# Side-chain replacements in a nanobody against TrmB

The target was TrmB, a transcriptional regulator from the archaeal family Natrialbaceae, and the sequence used may represent one domain of it.

Target sequence: MSQRQQRRRENEHGLEIDAALALLGDDYAQEILAVLIENPATAKELTERCPGSRVTIYRRLNRLEDAGLVETEIRIRSDGNHCERYRLAVEKITVSITEDGFESELRPSDEE

Starting nanobody (VHH): EVQLVESGGGLVQAGGSLRLSCVASGITDSLYYMAWYRQPPGNERDWVATIKGDKLWYADSVKGRFTVSRDNAKNTLYLQMNSLEPEDTATYYCWDQYYDIWGQGTLVTVSS

Residues are numbered sequentially along each chain, not by an antibody scheme. The target's site had a helical part, made of Arg54, Val55, Tyr58, Arg59, Asn62, Glu65 and Asp66, and a strand part, made of Thr72, Ile74, Ile76, Gly80, His82, Glu84 and Tyr86.

All structures and binding effects described here were computed, not measured. Each design carried one replacement in the nanobody and was compared with the working design, the best one up to that point.

## Across the three binding loops

The first design, Y99D, put aspartate in place of the binder's CDR3 residue Tyr99, which hydrogen-bonded to target Arg59. It was predicted to impair binding, and the nanobody could no longer be placed reliably. An acid beside an arginine looks attractive, but aspartate may have been too short to stand in for the tyrosine.

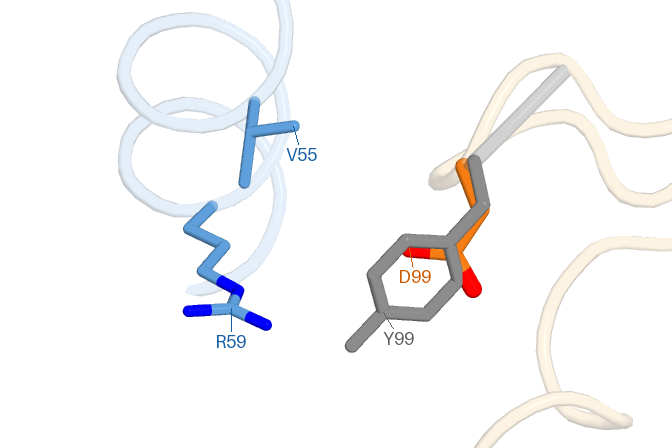
Y99D beside target Val55 and Arg59, with the old side chain in gray, the new one in orange and the target's residues in blue. In every panel, a dashed line is a polar contact in that particular model; only those that persist from model to model count as bonds in the text.

In CDR2, binder Thr50 lay against target Ile76 and hydrogen-bonded to target His82. Replacing it with arginine, T50R, was predicted to be harmful. No dependable binding arrangement emerged, perhaps because a long, charged side chain could not fit where the compact threonine sat.

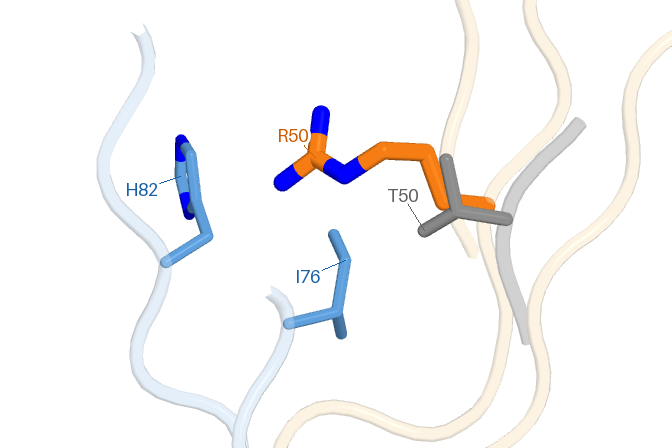
T50R with target Ile76 and His82.

Y32L exchanged the CDR1 tyrosine that rested on target Asn62 for leucine. The replacement was predicted to be harmless, but without benefit it was not kept. Leu32 only grazed Asn62, suggesting that the ring's packing there contributed little at this stage.

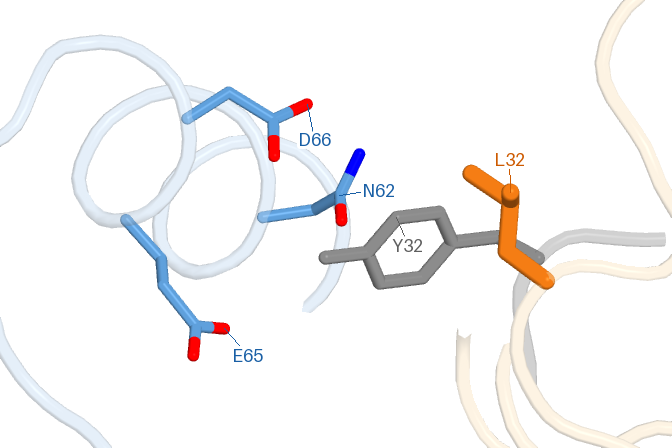
Y32L near target Asn62, Glu65 and Asp66.

Its neighbor in the binder, Tyr33, packed against target His82 and Glu84 and hydrogen-bonded to the latter. Y33E was predicted to leave binding about the same. The new glutamate sat close to the like charge of Glu84, and the nanobody shifted. Binder Lys52 gained a salt bridge to Glu84 and packing on target Tyr86, and binder Tyr32 reached target Asp66, while binder Gln97 lost its hydrogen bond to target Tyr58. The gains may have offset the losses, and the starting sequence remained the working design.

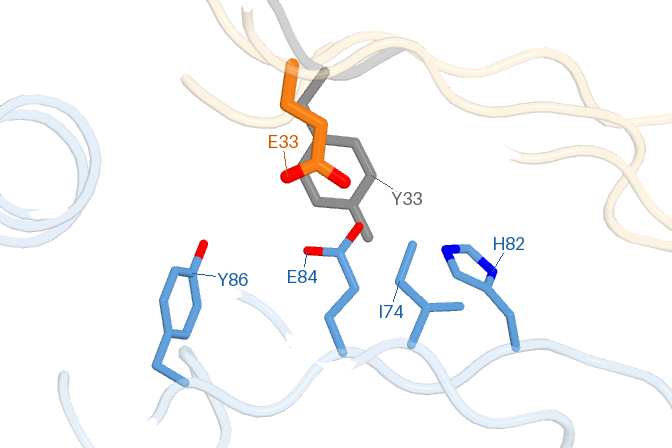
Y33E among target Ile74, His82, Glu84 and Tyr86.

## CDR3 along the helix

Binder Gln97 both packed on target Tyr58 and hydrogen-bonded to it. Changing it to arginine, Q97R, was predicted to improve binding greatly, and this became the working design. Arg97 formed a salt bridge with target Glu84 and a backbone hydrogen bond to target Arg54. Elsewhere, binder Asp29 settled against target Arg59, and binder Lys52 lost a hydrogen bond to target Tyr86. Arginine's length and charge probably let it reach the acid on the strands, outweighing the nearby positive charge of Arg54.

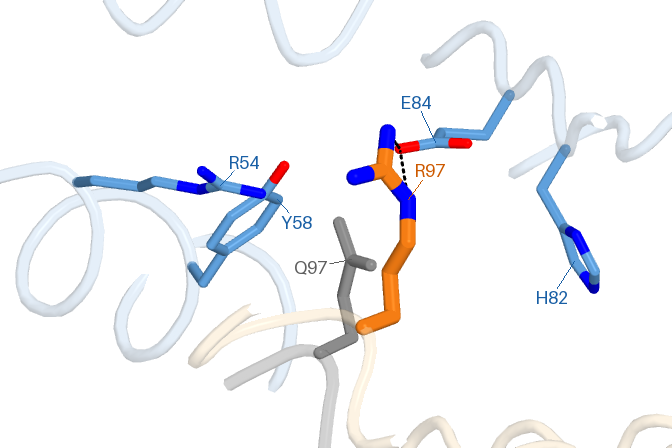
Q97R with target Arg54, Tyr58, His82 and Glu84.

Y98E altered the adjacent binder residue, a tyrosine that now packed on target Tyr58 and Asn62, hydrogen-bonded to Asn62 and made a backbone hydrogen bond to target Arg54. The predicted effect was neutral, so Tyr98 stayed. Glutamate preserved both hydrogen bonds and the packing on Tyr58. Binder Tyr33 and Arg97 also met Tyr58, and Arg97 bonded to the backbone of target His82. An aromatic ring was evidently not required at this position.

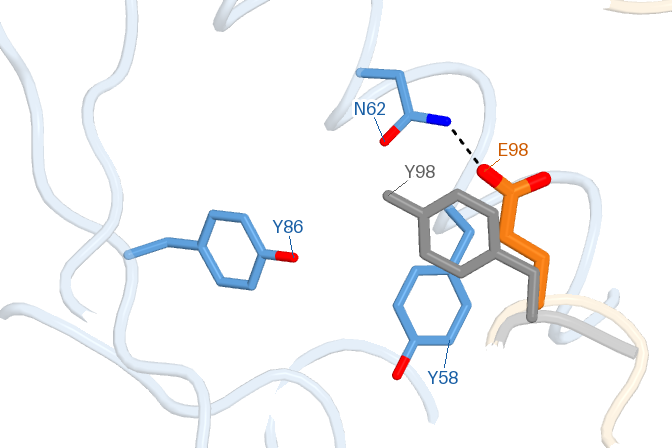
Y98E alongside target Tyr58, Asn62 and Tyr86.

Binder Asp100 made only glancing contact with target Arg54. Lengthening it to glutamate, D100E, was predicted to make little difference and was not adopted. Glu100 still just brushed Arg54, and binder Arg97 lost its backbone hydrogen bond to that residue. The extra reach produced no salt bridge.

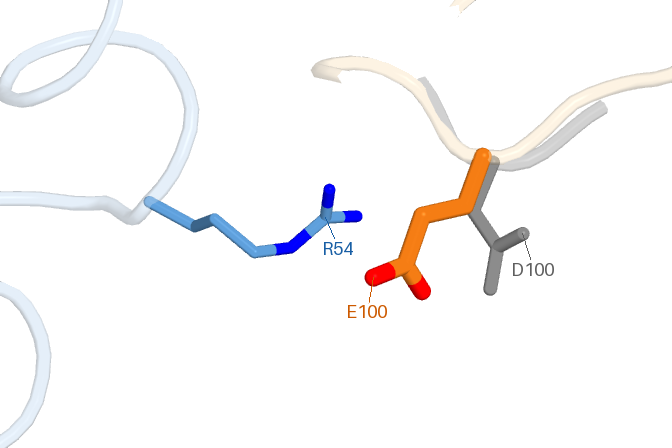
D100E next to target Arg54.

## CDR1 and CDR2 at the strands and helix

Y33N placed asparagine where the binder's tyrosine lay on target His82 and Glu84 and hydrogen-bonded to Glu84. This was predicted to be very harmful, and the modelled complex became uncertain. Asparagine can form hydrogen bonds, but it may have been too short to fill the space. The longer glutamate had been tolerated, although before Arg97 was present.

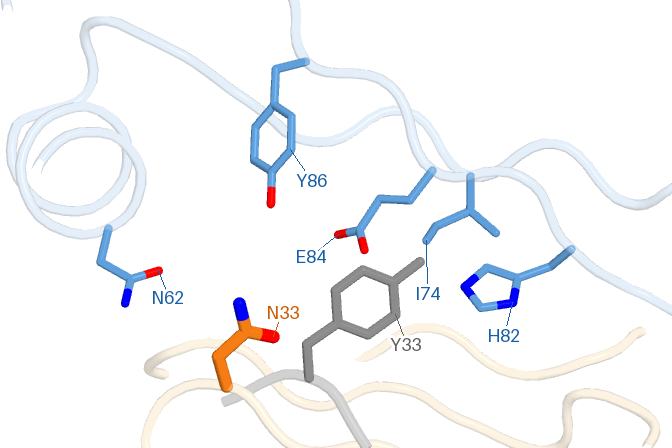
Y33N with target Asn62, Ile74, His82, Glu84 and Tyr86.

Binder Asp29 packed against target Arg59 and formed a salt bridge with it. D29N, which removed the charge while keeping nearly the same shape, was predicted to impair binding. Asn29 had no lasting contact with the target, so the charge was probably what held this part of CDR1 to the helix.

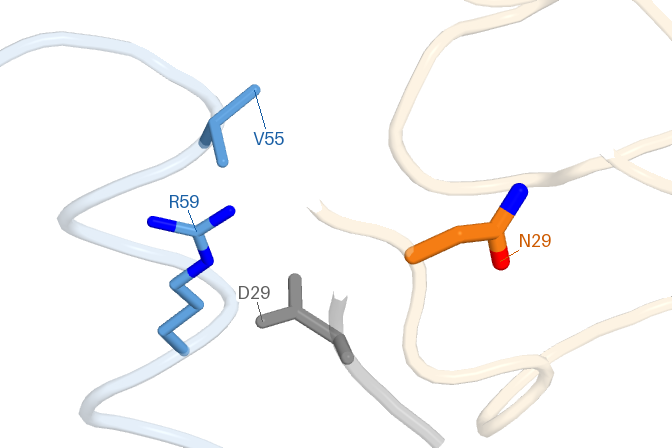
D29N near target Val55 and Arg59.

A35V enlarged a CDR1 alanine that scarcely reached target His82. The replacement was predicted to be harmful. Val35 did pack on His82, but binder Trp95 lost its own contact with that histidine. Filling an apparent gap seems to have displaced a more useful neighbor.

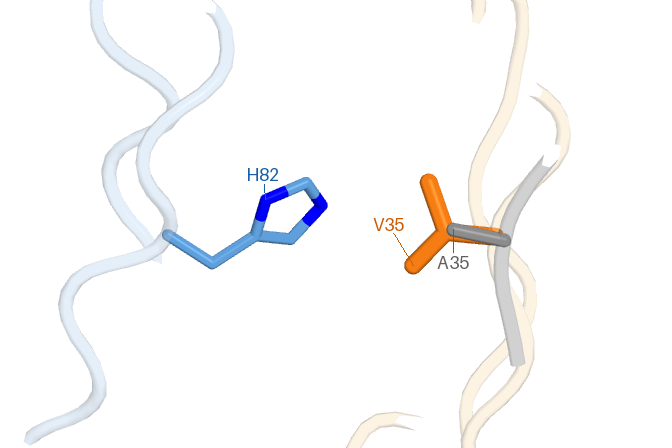
A35V beside target His82.

In the working design, binder Thr50 touched target Ile76 and His82 and retained its hydrogen bond to His82. Glutamine in its place, T50Q, was predicted to impair binding severely, and the nanobody's position could not be established with confidence. Since neutral glutamine and charged arginine were both unfavorable, their length was a likelier problem than charge.

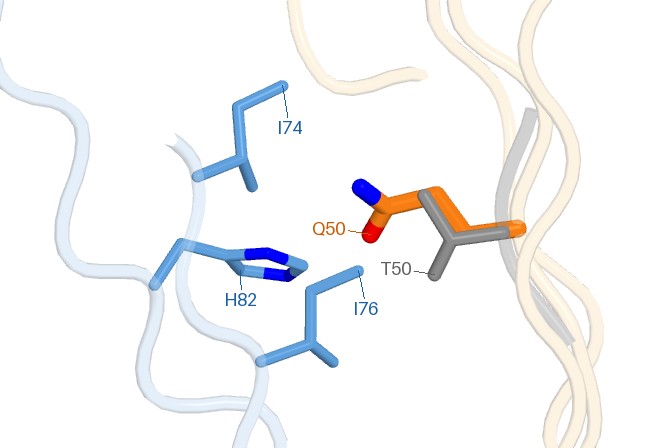
T50Q with target Ile74, Ile76 and His82.

## Charged and nonpolar contacts across the site

R97L substituted leucine for the binder arginine that paired with target Glu84 and lay near target Arg54, to which it made a backbone hydrogen bond. It was predicted to be harmful. Leu97 kept that bond and packed on target His82, but the salt bridge was gone. Binder Trp95 also lost its packing on His82, as did binder Tyr98 on target Asn62. Relief from the like charge of Arg54 apparently did not repay these losses.

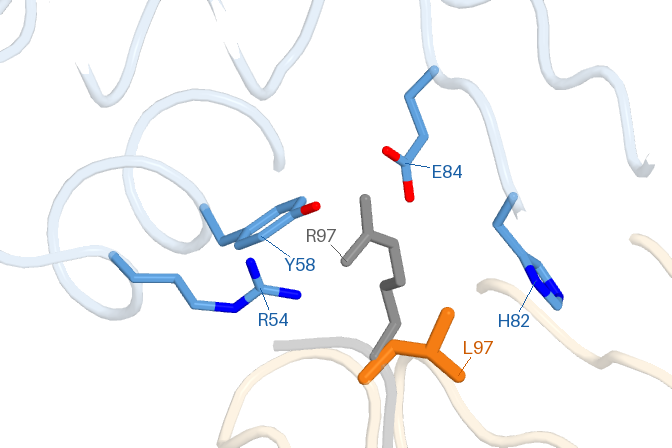
R97L among target Arg54, Tyr58, His82 and Glu84.

Binder Thr28 in CDR1 only skimmed target Arg59. T28E was predicted to be harmless but no more, and it was not carried forward. Glu28 formed a salt bridge with Arg59, while binder Lys52 lost its hydrogen bond to target Thr72. Because binder Asp29 already paired with Arg59, a second acid may have had little to add.

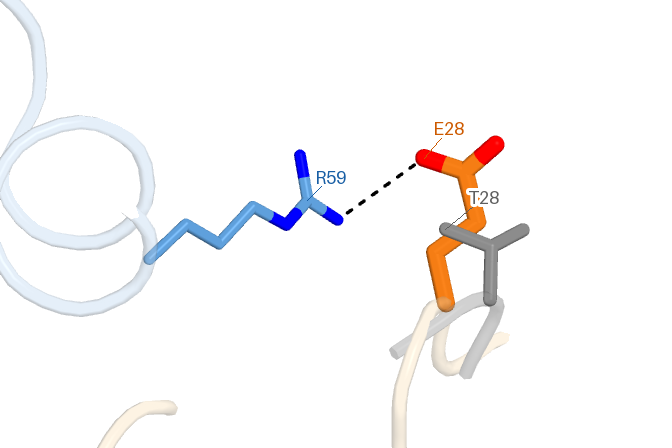
T28E beside target Arg59.

With Y33D, aspartate took the place of the binder ring that contacted target His82 and hydrogen-bonded to target Glu84. The design was predicted to impair binding strongly and gave no trustworthy placement on the target. Repulsion from Glu84 could have contributed, but uncharged asparagine had also fared badly and glutamate had been tolerated in the starting sequence. Shortness was the feature that the two harmful replacements shared.

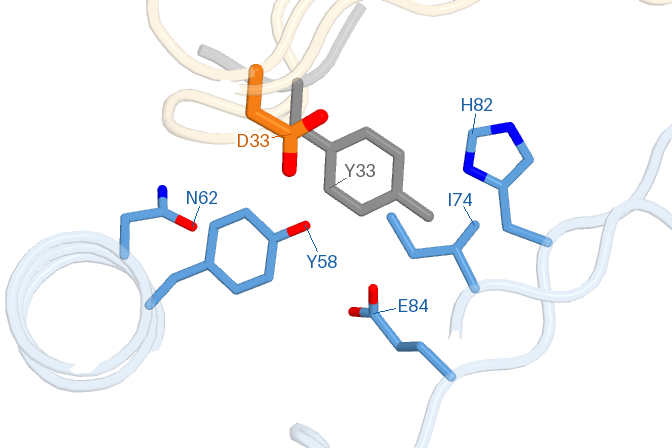
Y33D with target Tyr58, Asn62, Ile74, His82 and Glu84.

R97N put a short, neutral amide in place of binder Arg97, the salt-bridge partner of target Glu84. It was predicted to be very harmful. Asn97 kept the backbone hydrogen bond to target Arg54 and packed on target Tyr58. Binder Lys52 regained its bond to target Tyr86, and binder Tyr98 touched target Arg59, yet these did not compensate. Glutamine, leucine and asparagine all lacked the charge to pair with Glu84, which likely explains arginine's advantage.

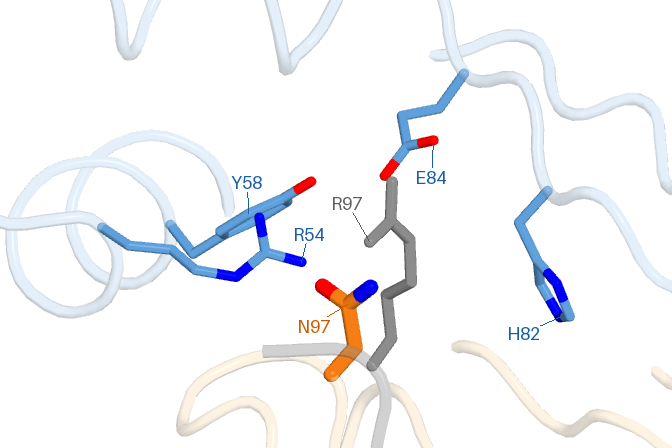
R97N with target Arg54, Tyr58, His82 and Glu84.

Binder Lys52 in CDR2 formed a salt bridge with target Glu65, hydrogen-bonded to target Thr72 and lay on target Ile74. K52R was predicted to have essentially no effect, so lysine remained. Arginine kept the salt bridge and the Ile74 contact, and packed on Thr72 instead of bonding to it. Binder Arg97 gained a bond to the backbone of target His82, while binder Tyr32 lost one to target Asp66. Either long, positive side chain appeared to serve.

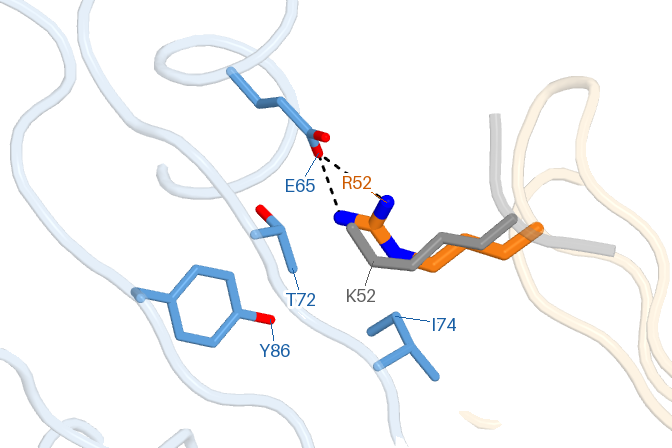
K52R near target Glu65, Thr72, Ile74 and Tyr86.

Y98L introduced leucine where the binder's tyrosine packed on target Tyr58 and Asn62, with a hydrogen bond to Asn62 and a backbone one to target Arg54. The replacement was predicted to be very helpful and became the working design. Leu98 kept the backbone bond, left Asn62 and nestled against target Val55, Tyr58 and Arg59. Binder Arg97 gained packing on Tyr58 and a bond to the backbone of target His82. Binder Tyr32 met target Glu65 but lost its bond to Asp66, and binder Trp47 drew away from target Gly80.

The same Arg97 contacts had appeared with Glu98 without benefit. The likelier source of the gain was therefore leucine's fit against the nonpolar surface of Val55, the Tyr58 ring and the stalk of Arg59.

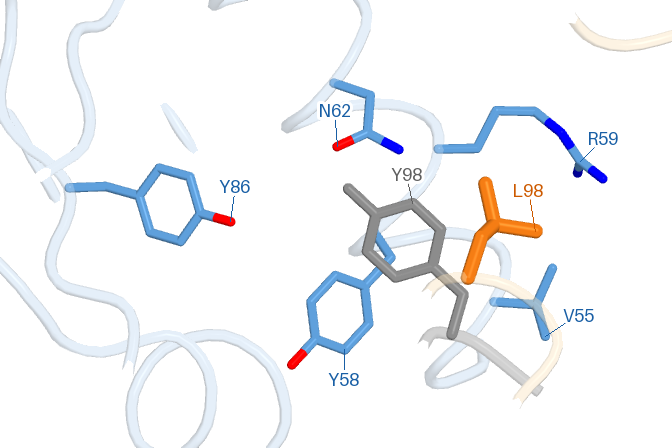
Y98L among target Val55, Tyr58, Arg59, Asn62 and Tyr86.

## The interface as a whole

The best design combined Q97R and Y98L. It was predicted to bind far better than the starting nanobody, and its interface was modelled with confidence.

Final nanobody: EVQLVESGGGLVQAGGSLRLSCVASGITDSLYYMAWYRQPPGNERDWVATIKGDKLWYADSVKGRFTVSRDNAKNTLYLQMNSLEPEDTATYYCWDRLYDIWGQGTLVTVSS

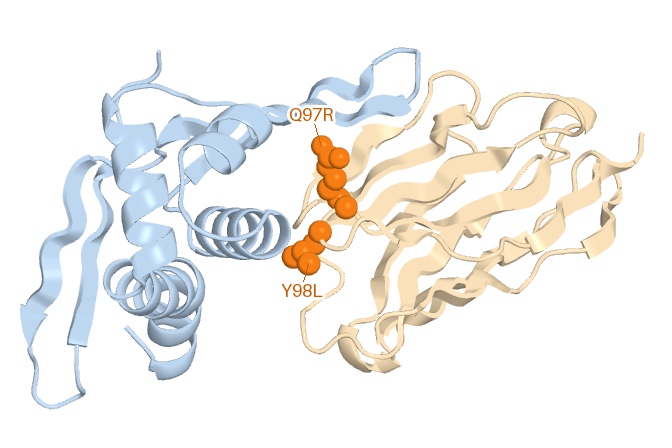
The whole final complex, with the target in pale blue, the binder in pale orange and the side chains that differ from the start as orange spheres.

On the helical side, the predictions favored leucine at binder position 98, against target Val55, Tyr58 and Arg59. They also favored an acid at binder position 29 and tyrosine at 99, both engaging Arg59. A long, positive side chain at binder position 97 spanned the site from target Tyr58 to Glu84, and lysine or arginine at 52 suited target Glu65.

On the strands, the predictions favored keeping binder Tyr33 over target His82 and Glu84, and the compact Thr50 and Ala35 near His82. Binder Tyr37 and Trp95 also met His82, while binder Trp47 and Trp57 covered target Ile76, although none of these four was varied.

The replacements to avoid, according to the predictions, were short polar residues at binder position 33, larger residues at 35 or 50, aspartate at 99, and loss of charge at 29 or 97. Binder positions 28, 32 and 100 tolerated the replacements tried but gained nothing, even where a new salt bridge formed.